# Nanobody design against the chaperone NapD

The target was the chaperone NapD from Rhodocyclales, possibly a single domain of it.

Target sequence: MEEVHEEIHIAGILVQVRPEHAATVSRQVAAMPNAEVCAQGEGGKLVVVCESEGADAMLALLAAIRELPGVANVALVYQHAESRSAMEEEISDEADSTRVL

Starting nanobody (the binder; both chains are numbered sequentially): QVQLVESGGGLVRPGGSLRLSCAASGSPLAFIFMGWYRQAPGKQRELVARITYLGRTIYADSVKGRFTISRDNAKNAVYLQMNSLKPEDTAVYYCNALMFGADSGEYWGQGTQVTVSS

In silico complex, binder last:
Amino acid sequence: MEEVHEEIHIAGILVQVRPEHAATVSRQVAAMPNAEVCAQGEGGKLVVVCESEGADAMLALLAAIRELPGVANVALVYQHAESRSAMEEEISDEADSTRVL
Amino acid sequence: QVQLVESGGGLVRPGGSLRLSCAASGSPLAFIFMGWYRQAPGKQRELVARITYLGRTIYADSVKGRFTISRDNAKNAVYLQMNSLKPEDTAVYYCNALMFGADSGEYWGQGTQVTVSS
Repeated sequence: MEEVHEEIHIAGILVQVRPEHAATVSRQVAAMPNAEVCAQGEGGKLVVVCESEGADAMLALLAAIRELPGVANVALVYQHAESRSAMEEEISDEADSTRVL
Repeated sequence: QVQLVESGGGLVRPGGSLRLSCAASGSPLAFIFMGWYRQAPGKQRELVARITYLGRTIYADSVKGRFTISRDNAKNAVYLQMNSLKPEDTAVYYCNALMFGADSGEYWGQGTQVTVSS
């Protein structure tokens, strides 16, 4: 069975933390190889980008962030998934129209 | 409010190189994707390369091995190093970004002309 090895999943999430924990949680997220804090909003809100090679890995990453001390909530705001095969074929929403010419 | 400004286009001989740059202004929260599309006369706009916030890259088959995309998140900038240029690479190259956050949406630059001609 041929696997699609390079599914790329990208999620934008809003992480609500208690404000006194925002710096600590930001550092913990930054230490993760597949996540990064893009912005910090008012009231302990962190905007985090997560990337993974599959839906299961994304779910595990989100769960790991949710379990960080000081995190009250994790909300999925944006999600995109793309097969690596689509970049070499005429199949993906944006890439298809671009590749078809 | 968000603006993408390209630079680095020009005229070059086959086999030559060019480096395109694109910088964003307007204080965006994050660009999930940044990348380059191109459009030759009489053709549809096509993807050249995209790069994610964490640095994962996507290339059109026609440019793999010759073009390299990179980004600088601190500057909200994306770059395209184009080597081994061919006449078929002649097009207007457009910077593109997909923003995440309150002002989410797709943004396009004005385009920069790349001409590969002997």

Nothing was measured in the lab, and every structure and outcome below came from computational prediction.

Round 1. In the variant with isoleucine 58 to arginine (CDR2) and leucine 98 to threonine (CDR3), predicted recognition of the target was better. Ile58 had rested on the target's helical Met87; Arg58 kept that contact and added a salt bridge to the target's Glu82. Thr98 lay against the target's Tyr78, which leucine had only grazed. The binder shifted, losing its backbone hydrogen bonds from Tyr53 and Leu54 to the target's Glu51. Either edit could have supplied the gain, and the variant became the parent.

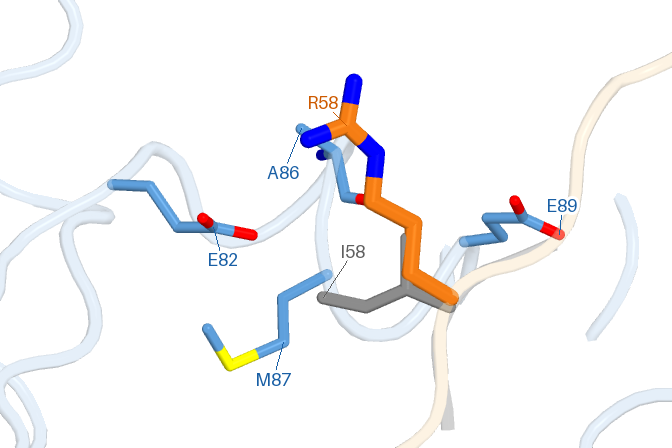
Isoleucine 58 to arginine near the target's Glu82 and Met87, with the old side chain gray, the new one orange and target residues blue. In every panel, a dashed line is a polar contact in that particular model; the text follows the consensus of the predictions, so the two can differ.

Round 2. Alanine 102 to proline, in CDR3, likely left complex formation unaffected. Neither residue made steady contact with the target. The binder moved and its Thr98 came away from the target's Tyr78, at no evident cost. The parent was kept.

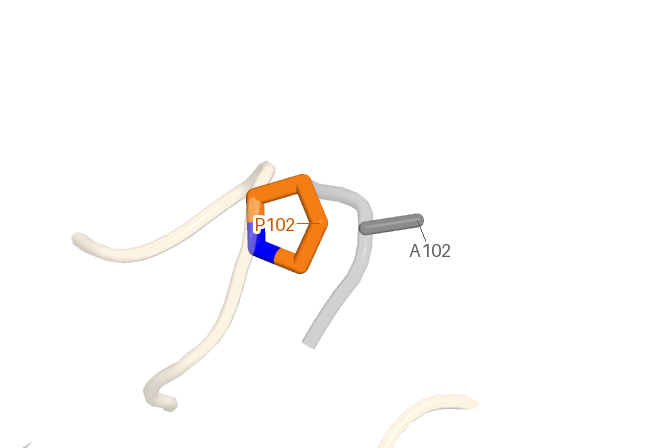
Alanine 102 to proline, with no target residue near enough to draw.

Round 3. With isoleucine 32 to serine (CDR1), arginine 58 to isoleucine and tyrosine 59 to glutamine (both CDR2), the modelled association seemed to deteriorate. Ile32 had covered the target's Ile10 and Tyr78, while the small, polar serine held neither. Ile58 lay against the target's Arg84 and Met87 but could not keep the salt bridge to its Glu82, and Gln59 only brushed that Arg84. Lost nonpolar contact and lost charge pairing were both plausible causes. The edits were dropped.

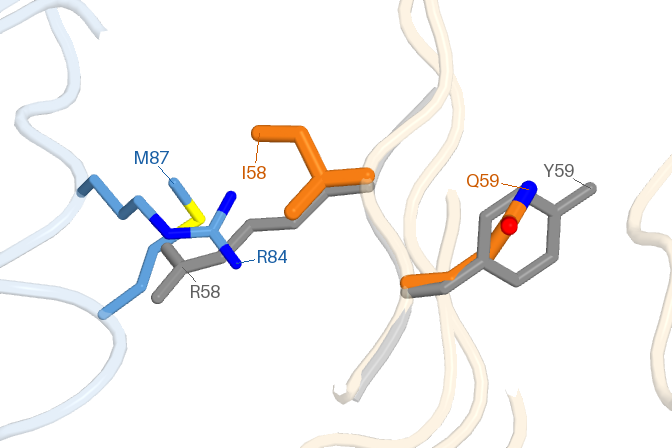
Arginine 58 to isoleucine and tyrosine 59 to glutamine, with the target's Arg84 and Met87.

Round 4. Arginine 50 to serine, in CDR2, tended to worsen predicted binding. Arg50 had formed a salt bridge with the target's Glu82, and the short, neutral serine made no lasting contact. The binder's Phe33 also left the target's His80, and the return of the backbone hydrogen bonds to the target's Glu51 did not compensate. As a lone edit, this was good evidence for the value of a long, positive side chain here. Arg50 stayed.

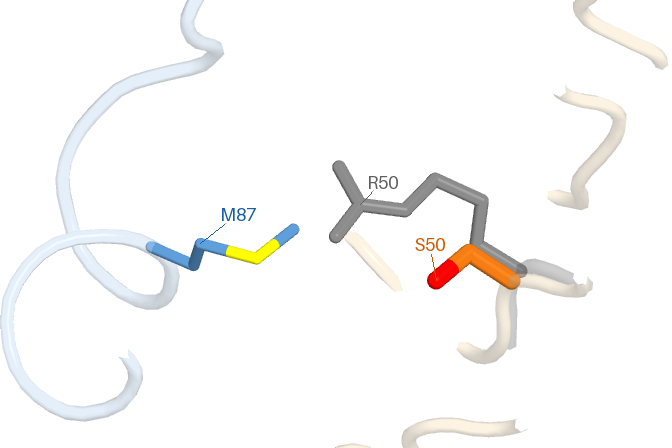
Arginine 50 to serine, with the target's Met87.

Round 5. When alanine 30 to isoleucine, isoleucine 32 to proline and phenylalanine 33 to leucine were engineered into CDR1, the binder was predicted to be a tighter partner. The larger Ile30 extended alanine's contact with the target's Cys38 to Val47, a suitable nonpolar neighbor. Pro32 and Leu33 kept the target's Tyr78 and His80, respectively, though both gave up its Ile10. In the shifted pose, the binder's Tyr53 and Leu54 regained their backbone hydrogen bonds to the target's Glu51, and Arg56 gained a hydrogen bond to the target's Asn34. The three edits may together have seated CDR2 better, and all passed into the new parent.

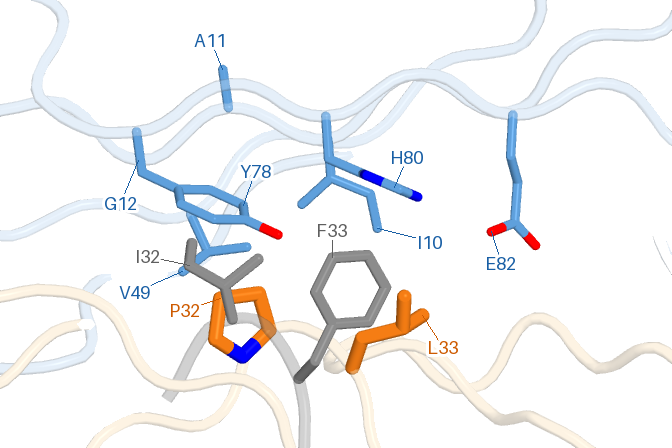
Isoleucine 32 to proline and phenylalanine 33 to leucine, near the target's Ile10, Tyr78 and His80.

Round 6. In the variant with tyrosine 53 to threonine, arginine 58 to glutamate and phenylalanine 100 to alanine, predicted recognition was far poorer. No reliable pose emerged. In the parent, Tyr53 covered Glu36, Cys38 and Val49 on the target's strands, and CDR3's Phe100 covered the target's Gly12, Val47, Val49 and Tyr78. Removing both rings probably left much of this surface bare. The glutamate also brought negative charge to a position that by now only grazed the target's Glu82 and Ser83. None of the edits was kept.

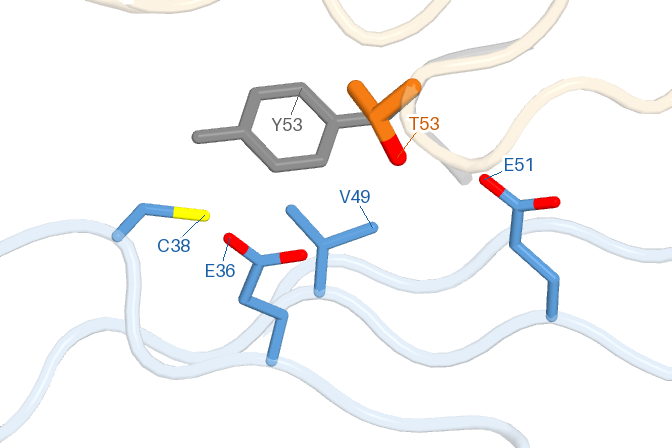
Tyrosine 53 to threonine, with the target's Glu36, Cys38, Val49 and Glu51.

Round 7. Leucine 54 to serine with arginine 58 to lysine likely disfavored complex formation. Ser54 kept the backbone hydrogen bond to the target's Glu51 and added another bond to it, but lost leucine's packing against the target's Asn34, Glu36 and Glu51. The binder's Thr52 also stopped packing against that Glu51, while Lys58 was as marginal as the arginine had been. The added hydrogen bond apparently could not replace the close fit, and the parent stood.

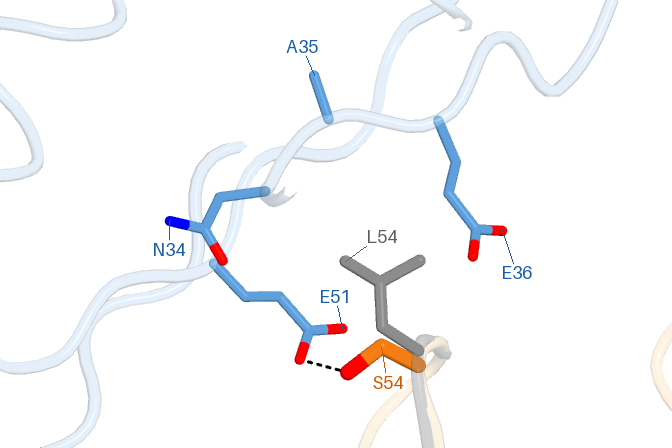
Leucine 54 to serine, with the target's Asn34, Ala35, Glu36 and Glu51.

Round 8. With leucine 33 to isoleucine, tyrosine 53 to methionine and leucine 54 to proline, the modelled association seemed to deteriorate sharply. The binder could not be placed with confidence, so only the old contacts offered clues. Leu33 had touched the target's His80, and Tyr53 and Leu54 had both bonded to the target's Glu51 through their backbones. Proline has no amide hydrogen to donate and methionine lacks tyrosine's flat ring, so the CDR2 tip may have lost its fit. The variant was set aside.

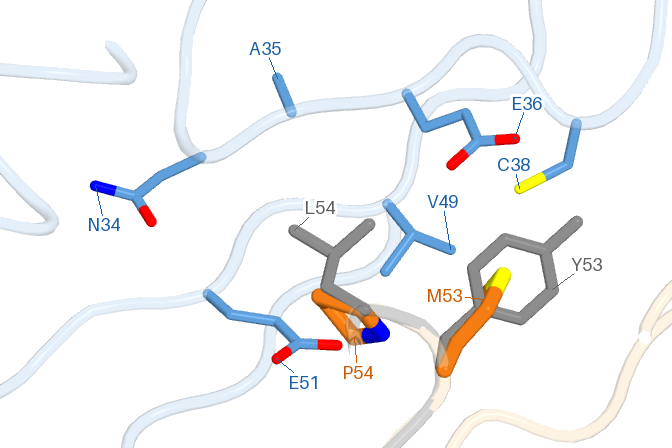
Tyrosine 53 to methionine and leucine 54 to proline, with the target's Asn34, Glu36, Cys38, Val49 and Glu51.

Round 9. Glutamate 106 to glutamine, in CDR3, tended to leave predicted binding alone. The pose moved, but neither side chain had a steady partner on the target. Removing a negative charge outside the contact area seemed to offer nothing, even against this acidic protein. The parent was unchanged.

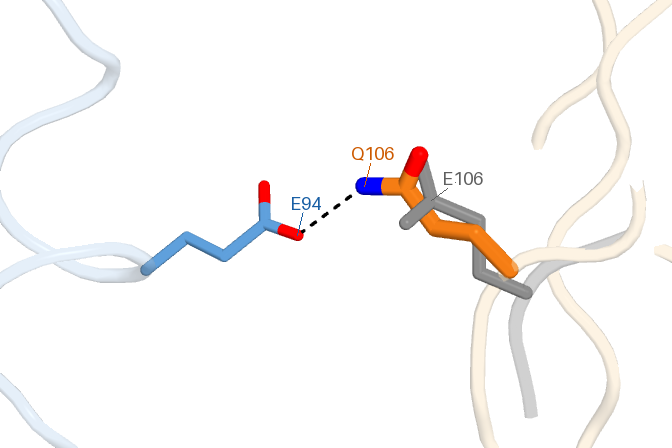
Glutamate 106 to glutamine, with the target's Glu94.

Round 10. When leucine 54 to arginine, aspartate 103 to serine and glutamate 106 to glutamine were introduced, the binder was predicted to be a looser partner. Arg54 kept much of leucine's contact, added a salt bridge to the target's Glu36 and hydrogen-bonded to the backbone of the target's Pro33 and Ala35. Binder positions 103 and 106 had no steady contact before or after. These contacts did not explain the decline, although burying a charge can cost more than its new bonds return. The edits were discarded.

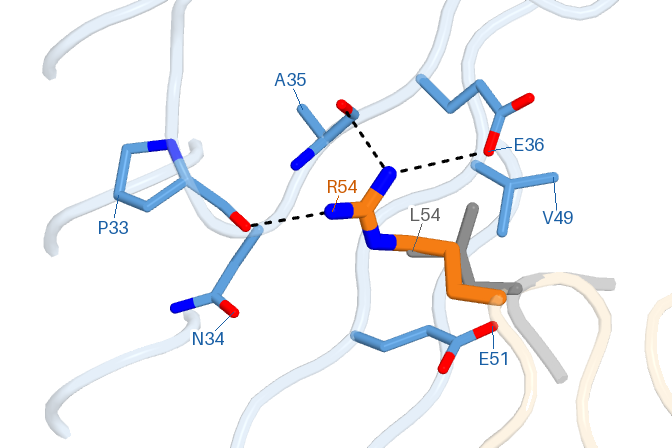
Leucine 54 to arginine, with the target's Pro33, Asn34, Ala35, Glu36 and Glu51.

Round 11. In the variant with arginine 58 to lysine, methionine 99 to leucine and alanine 102 to proline, predicted recognition was intact. Lys58 formed a salt bridge with the target's Glu82, which arginine had only brushed. In CDR3, Leu99 came lightly against the target's Tyr78, Pro102 stayed clear, and Phe100 reached the target's Ile13. The added contacts brought no net gain, so the parent remained. Lysine's tolerance here suggested that the serine had been the main problem in round 7.

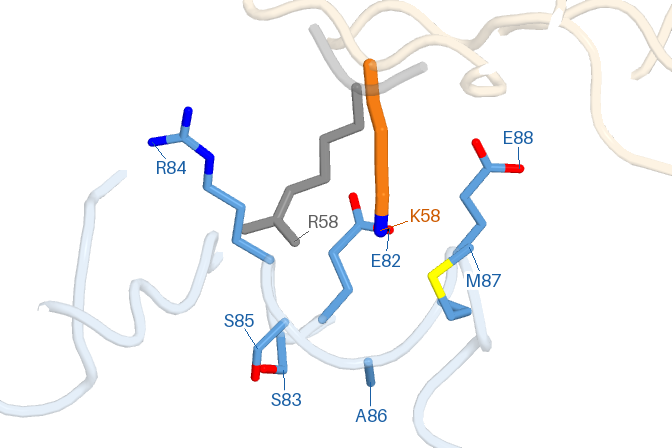
Arginine 58 to lysine, near the target's Glu82, Ser83 and Arg84.

Round 12. Arginine 50 to glutamate with arginine 58 to lysine likely disfavored complex formation strongly. Glu50 replaced the salt bridge to the target's Glu82 with a close pairing of like charges, and Lys58 lost touch with the target. The binder shifted, its Leu33, Arg56 and Phe100 losing the target's His80, Asn34 and Val49, respectively. Given rounds 4 and 11, the charge reversal was the likelier cause. Neither edit was retained.

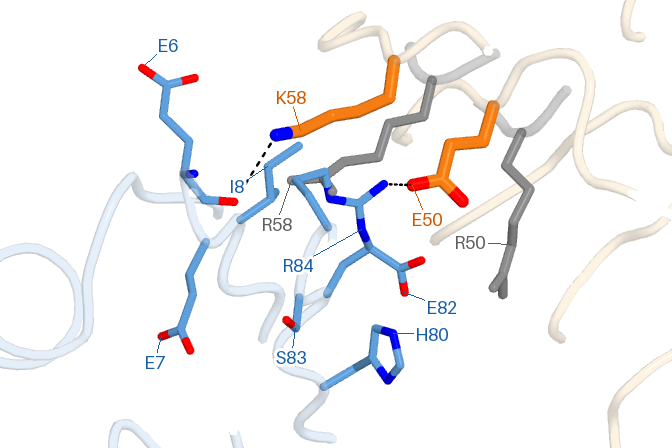
Arginine 50 to glutamate and arginine 58 to lysine, near the target's His80, Glu82 and Arg84.

Round 13. With tyrosine 53 to serine, arginine 56 to lysine and arginine 58 to glutamine, all in CDR2, the modelled association seemed to deteriorate severely. There was no dependable pose to inspect. Arg56 had formed salt bridges with the target's Glu51 and Glu53, hydrogen-bonded to its Asn34 and lain against its Ile8. Lysine keeps the charge but cannot engage as many partners at once. The loss of the Tyr53 ring could equally have been responsible, and the parent was kept.

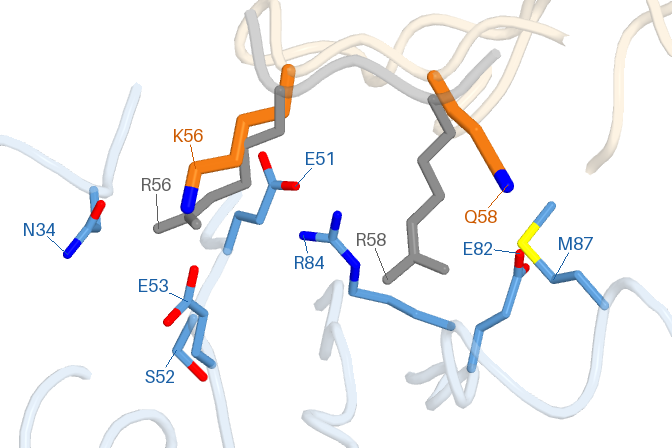
Arginine 56 to lysine and arginine 58 to glutamine, with the target's Asn34, Glu51, Glu53 and Glu82.

Round 14. Leucine 54 to lysine with phenylalanine 100 to asparagine tended to worsen predicted binding greatly. Again the pose was too uncertain to read. Both edits put polar groups where nonpolar side chains had fitted, Leu54 beside the target's Asn34, Glu36 and Glu51, and Phe100 over the target's Gly12, Val47 and Val49. Asparagine seemed a poor match for that hydrophobic patch, though its effect was not isolated. Both edits were dropped.

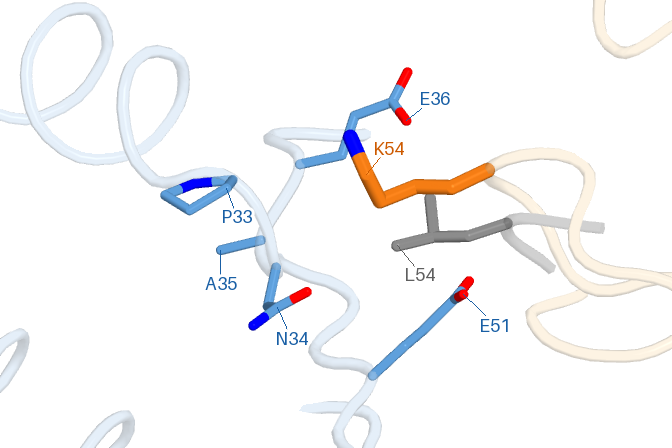
Leucine 54 to lysine, with the target's Asn34, Ala35, Glu36 and Glu51.

Round 15. When isoleucine 30 to arginine, arginine 50 to tyrosine and threonine 52 to serine were introduced, the binder was predicted to be a much looser partner. No trustworthy pose was found. Arg30 put a charge where isoleucine had met the target's Cys38 and Val47, and Tyr50 could not form a salt bridge to the target's Glu82. Ser52 lacked the methyl group of Thr52, which had packed against the target's Ile10 and Glu51 and hydrogen-bonded to the latter. Any of these could have hurt, and the parent stood.

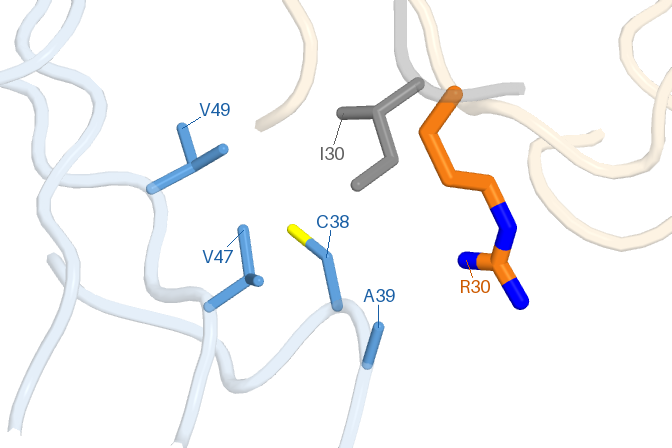
Isoleucine 30 to arginine, with the target's Cys38, Val47 and Val49.

Round 16. In the variant with leucine 33 to histidine, arginine 50 to tyrosine and arginine 56 to tyrosine, predicted recognition was far poorer. His33 kept the target's His80 and added a hydrogen bond to its Tyr78. Tyr50 lay against the target's Glu82, and Tyr56 against its Ile8 and Arg84, but the salt bridges to the target's Glu51, Glu53 and Glu82 were gone. Aromatic packing was apparently no substitute for charge at these acidic sites. The variant was not carried forward.

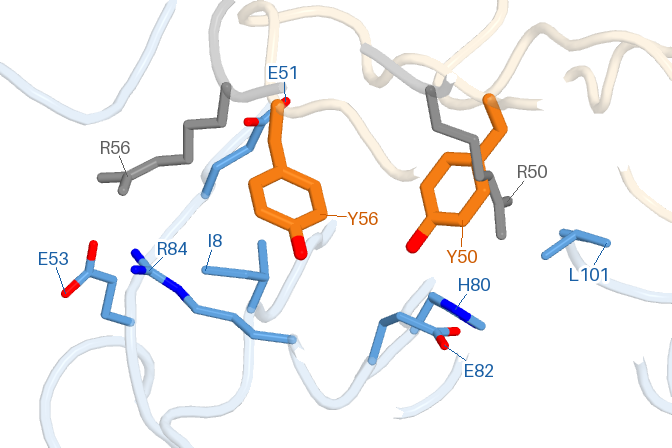
Arginine 50 to tyrosine and arginine 56 to tyrosine, with the target's Ile8, Glu51, Glu53, Glu82 and Arg84.

Round 17. Glycine 101 to serine, in CDR3, likely favored complex formation. Glycine had made no steady contact, and serine only skimmed the target's Val77 and Tyr78. Around it, the binder's Phe100 exchanged the target's Tyr78 for Ile13, Ser104 settled against that Tyr78, and Arg56 packed against the target's Glu51. Serine allows fewer backbone conformations than glycine, so the benefit may have come from reshaping the loop. This variant became the parent.

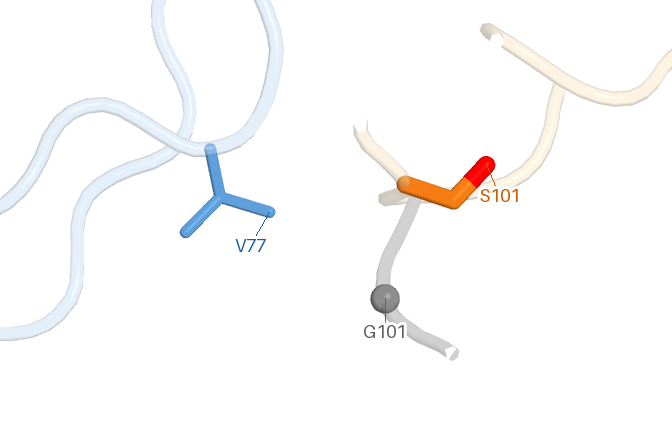
Glycine 101 to serine, with the target's Val77.

Round 18. With proline 28 to glycine (CDR1), methionine 99 to leucine and alanine 102 to proline, the modelled association seemed to improve. Pro102 rested on the target's Val77, which alanine had only grazed. Leu99, like methionine, brushed the target's Tyr78, and position 28 remained out of contact. The pose held, while the binder's Thr98 gained a hydrogen bond to that Tyr78 and Arg58 recovered its salt bridge to the target's Glu82. Pro102 had brought no gain in rounds 2 and 11, so it may have needed Ser101 to bring it within reach, though the other edits could also have contributed. All three entered the parent.

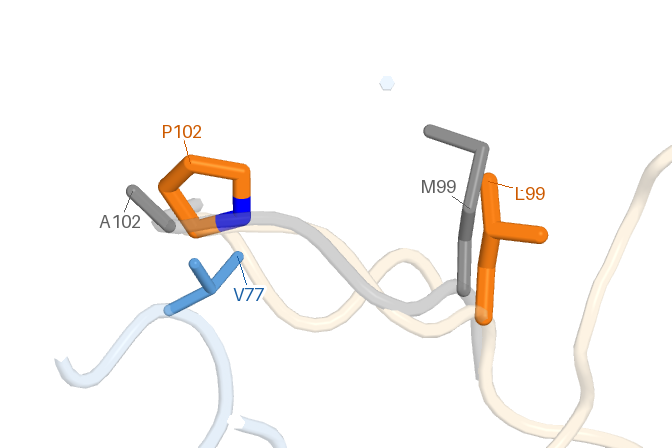
Methionine 99 to leucine and alanine 102 to proline, with the target's Val77.

Round 19. Tyrosine 53 to methionine, leucine 54 to valine and tyrosine 107 to threonine (CDR3) together tended to worsen predicted binding greatly. Met53 kept the target's Cys38 and Val49 but lost its Glu36, and the shorter Val54 lost the target's Asn34 and Glu36. Both backbone hydrogen bonds to the target's Glu51 disappeared, and contacts in CDR1 and CDR3 slipped as the binder moved. Position 107 had no steady contact either way. Nonpolar character alone seemed insufficient at the CDR2 tip, and the parent was retained.

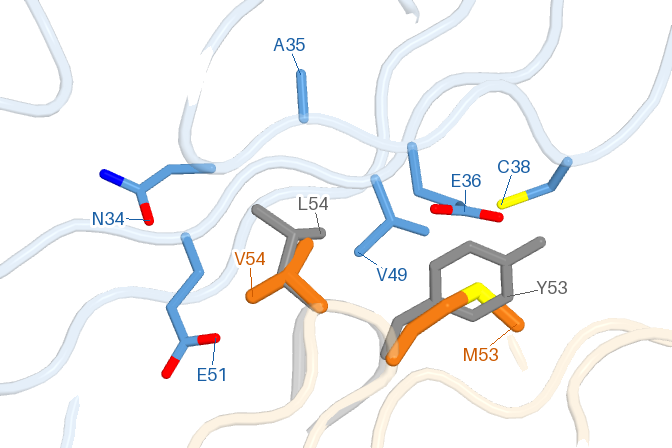
Tyrosine 53 to methionine and leucine 54 to valine, with the target's Asn34, Glu36, Cys38, Val49 and Glu51.

The best design was the round 18 variant, which combined the edits of rounds 1, 5, 17 and 18. It had a confidently modelled interface and was predicted to bind far better than the starting nanobody.

Its sequence was: QVQLVESGGGLVRPGGSLRLSCAASGSGLIFPLMGWYRQAPGKQRELVARITYLGRTRYADSVKGRFTISRDNAKNAVYLQMNSLKPEDTAVYYCNATLFSPDSGEYWGQGTQVTVSS

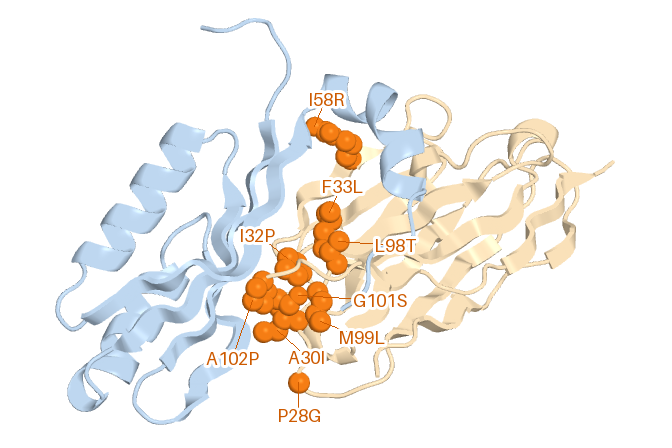
The whole final complex, with the target pale blue, the binder pale orange and side chains that differ from the start as orange spheres.

The predictions favored a binder that covered the target's nonpolar strand surface and met the nearby glutamates with positive charge. CDR2 carried much of this interface. Arg50, supported by Arg58, paired with the target's Glu82, and Arg56 paired with the target's Glu51 and Glu53. The binder's Thr52, Tyr53 and Leu54 hydrogen-bonded to that same Glu51, with an aromatic ring at 53 and a leucine at 54 providing the fit around the target's Glu36.

In the other loops, the favored binder placed nonpolar Ile30 on the target's Cys38 and Val47, Pro32 on its Tyr78 and Leu33 on its His80. The large Phe100 ring covered the target's Gly12, Ile13, Val47, Val49 and Val77, while the compact Thr98, Ser101, Pro102 and Ser104 fitted along the target's Val77 and Tyr78.

The predictions argued against removing or reversing the positive charge at binder position 50. They also disfavored every variant that replaced Tyr53, Leu54, Arg56 or Phe100, although those edits always came with others. Extra hydrogen bonds or salt bridges did not by themselves signal a better design.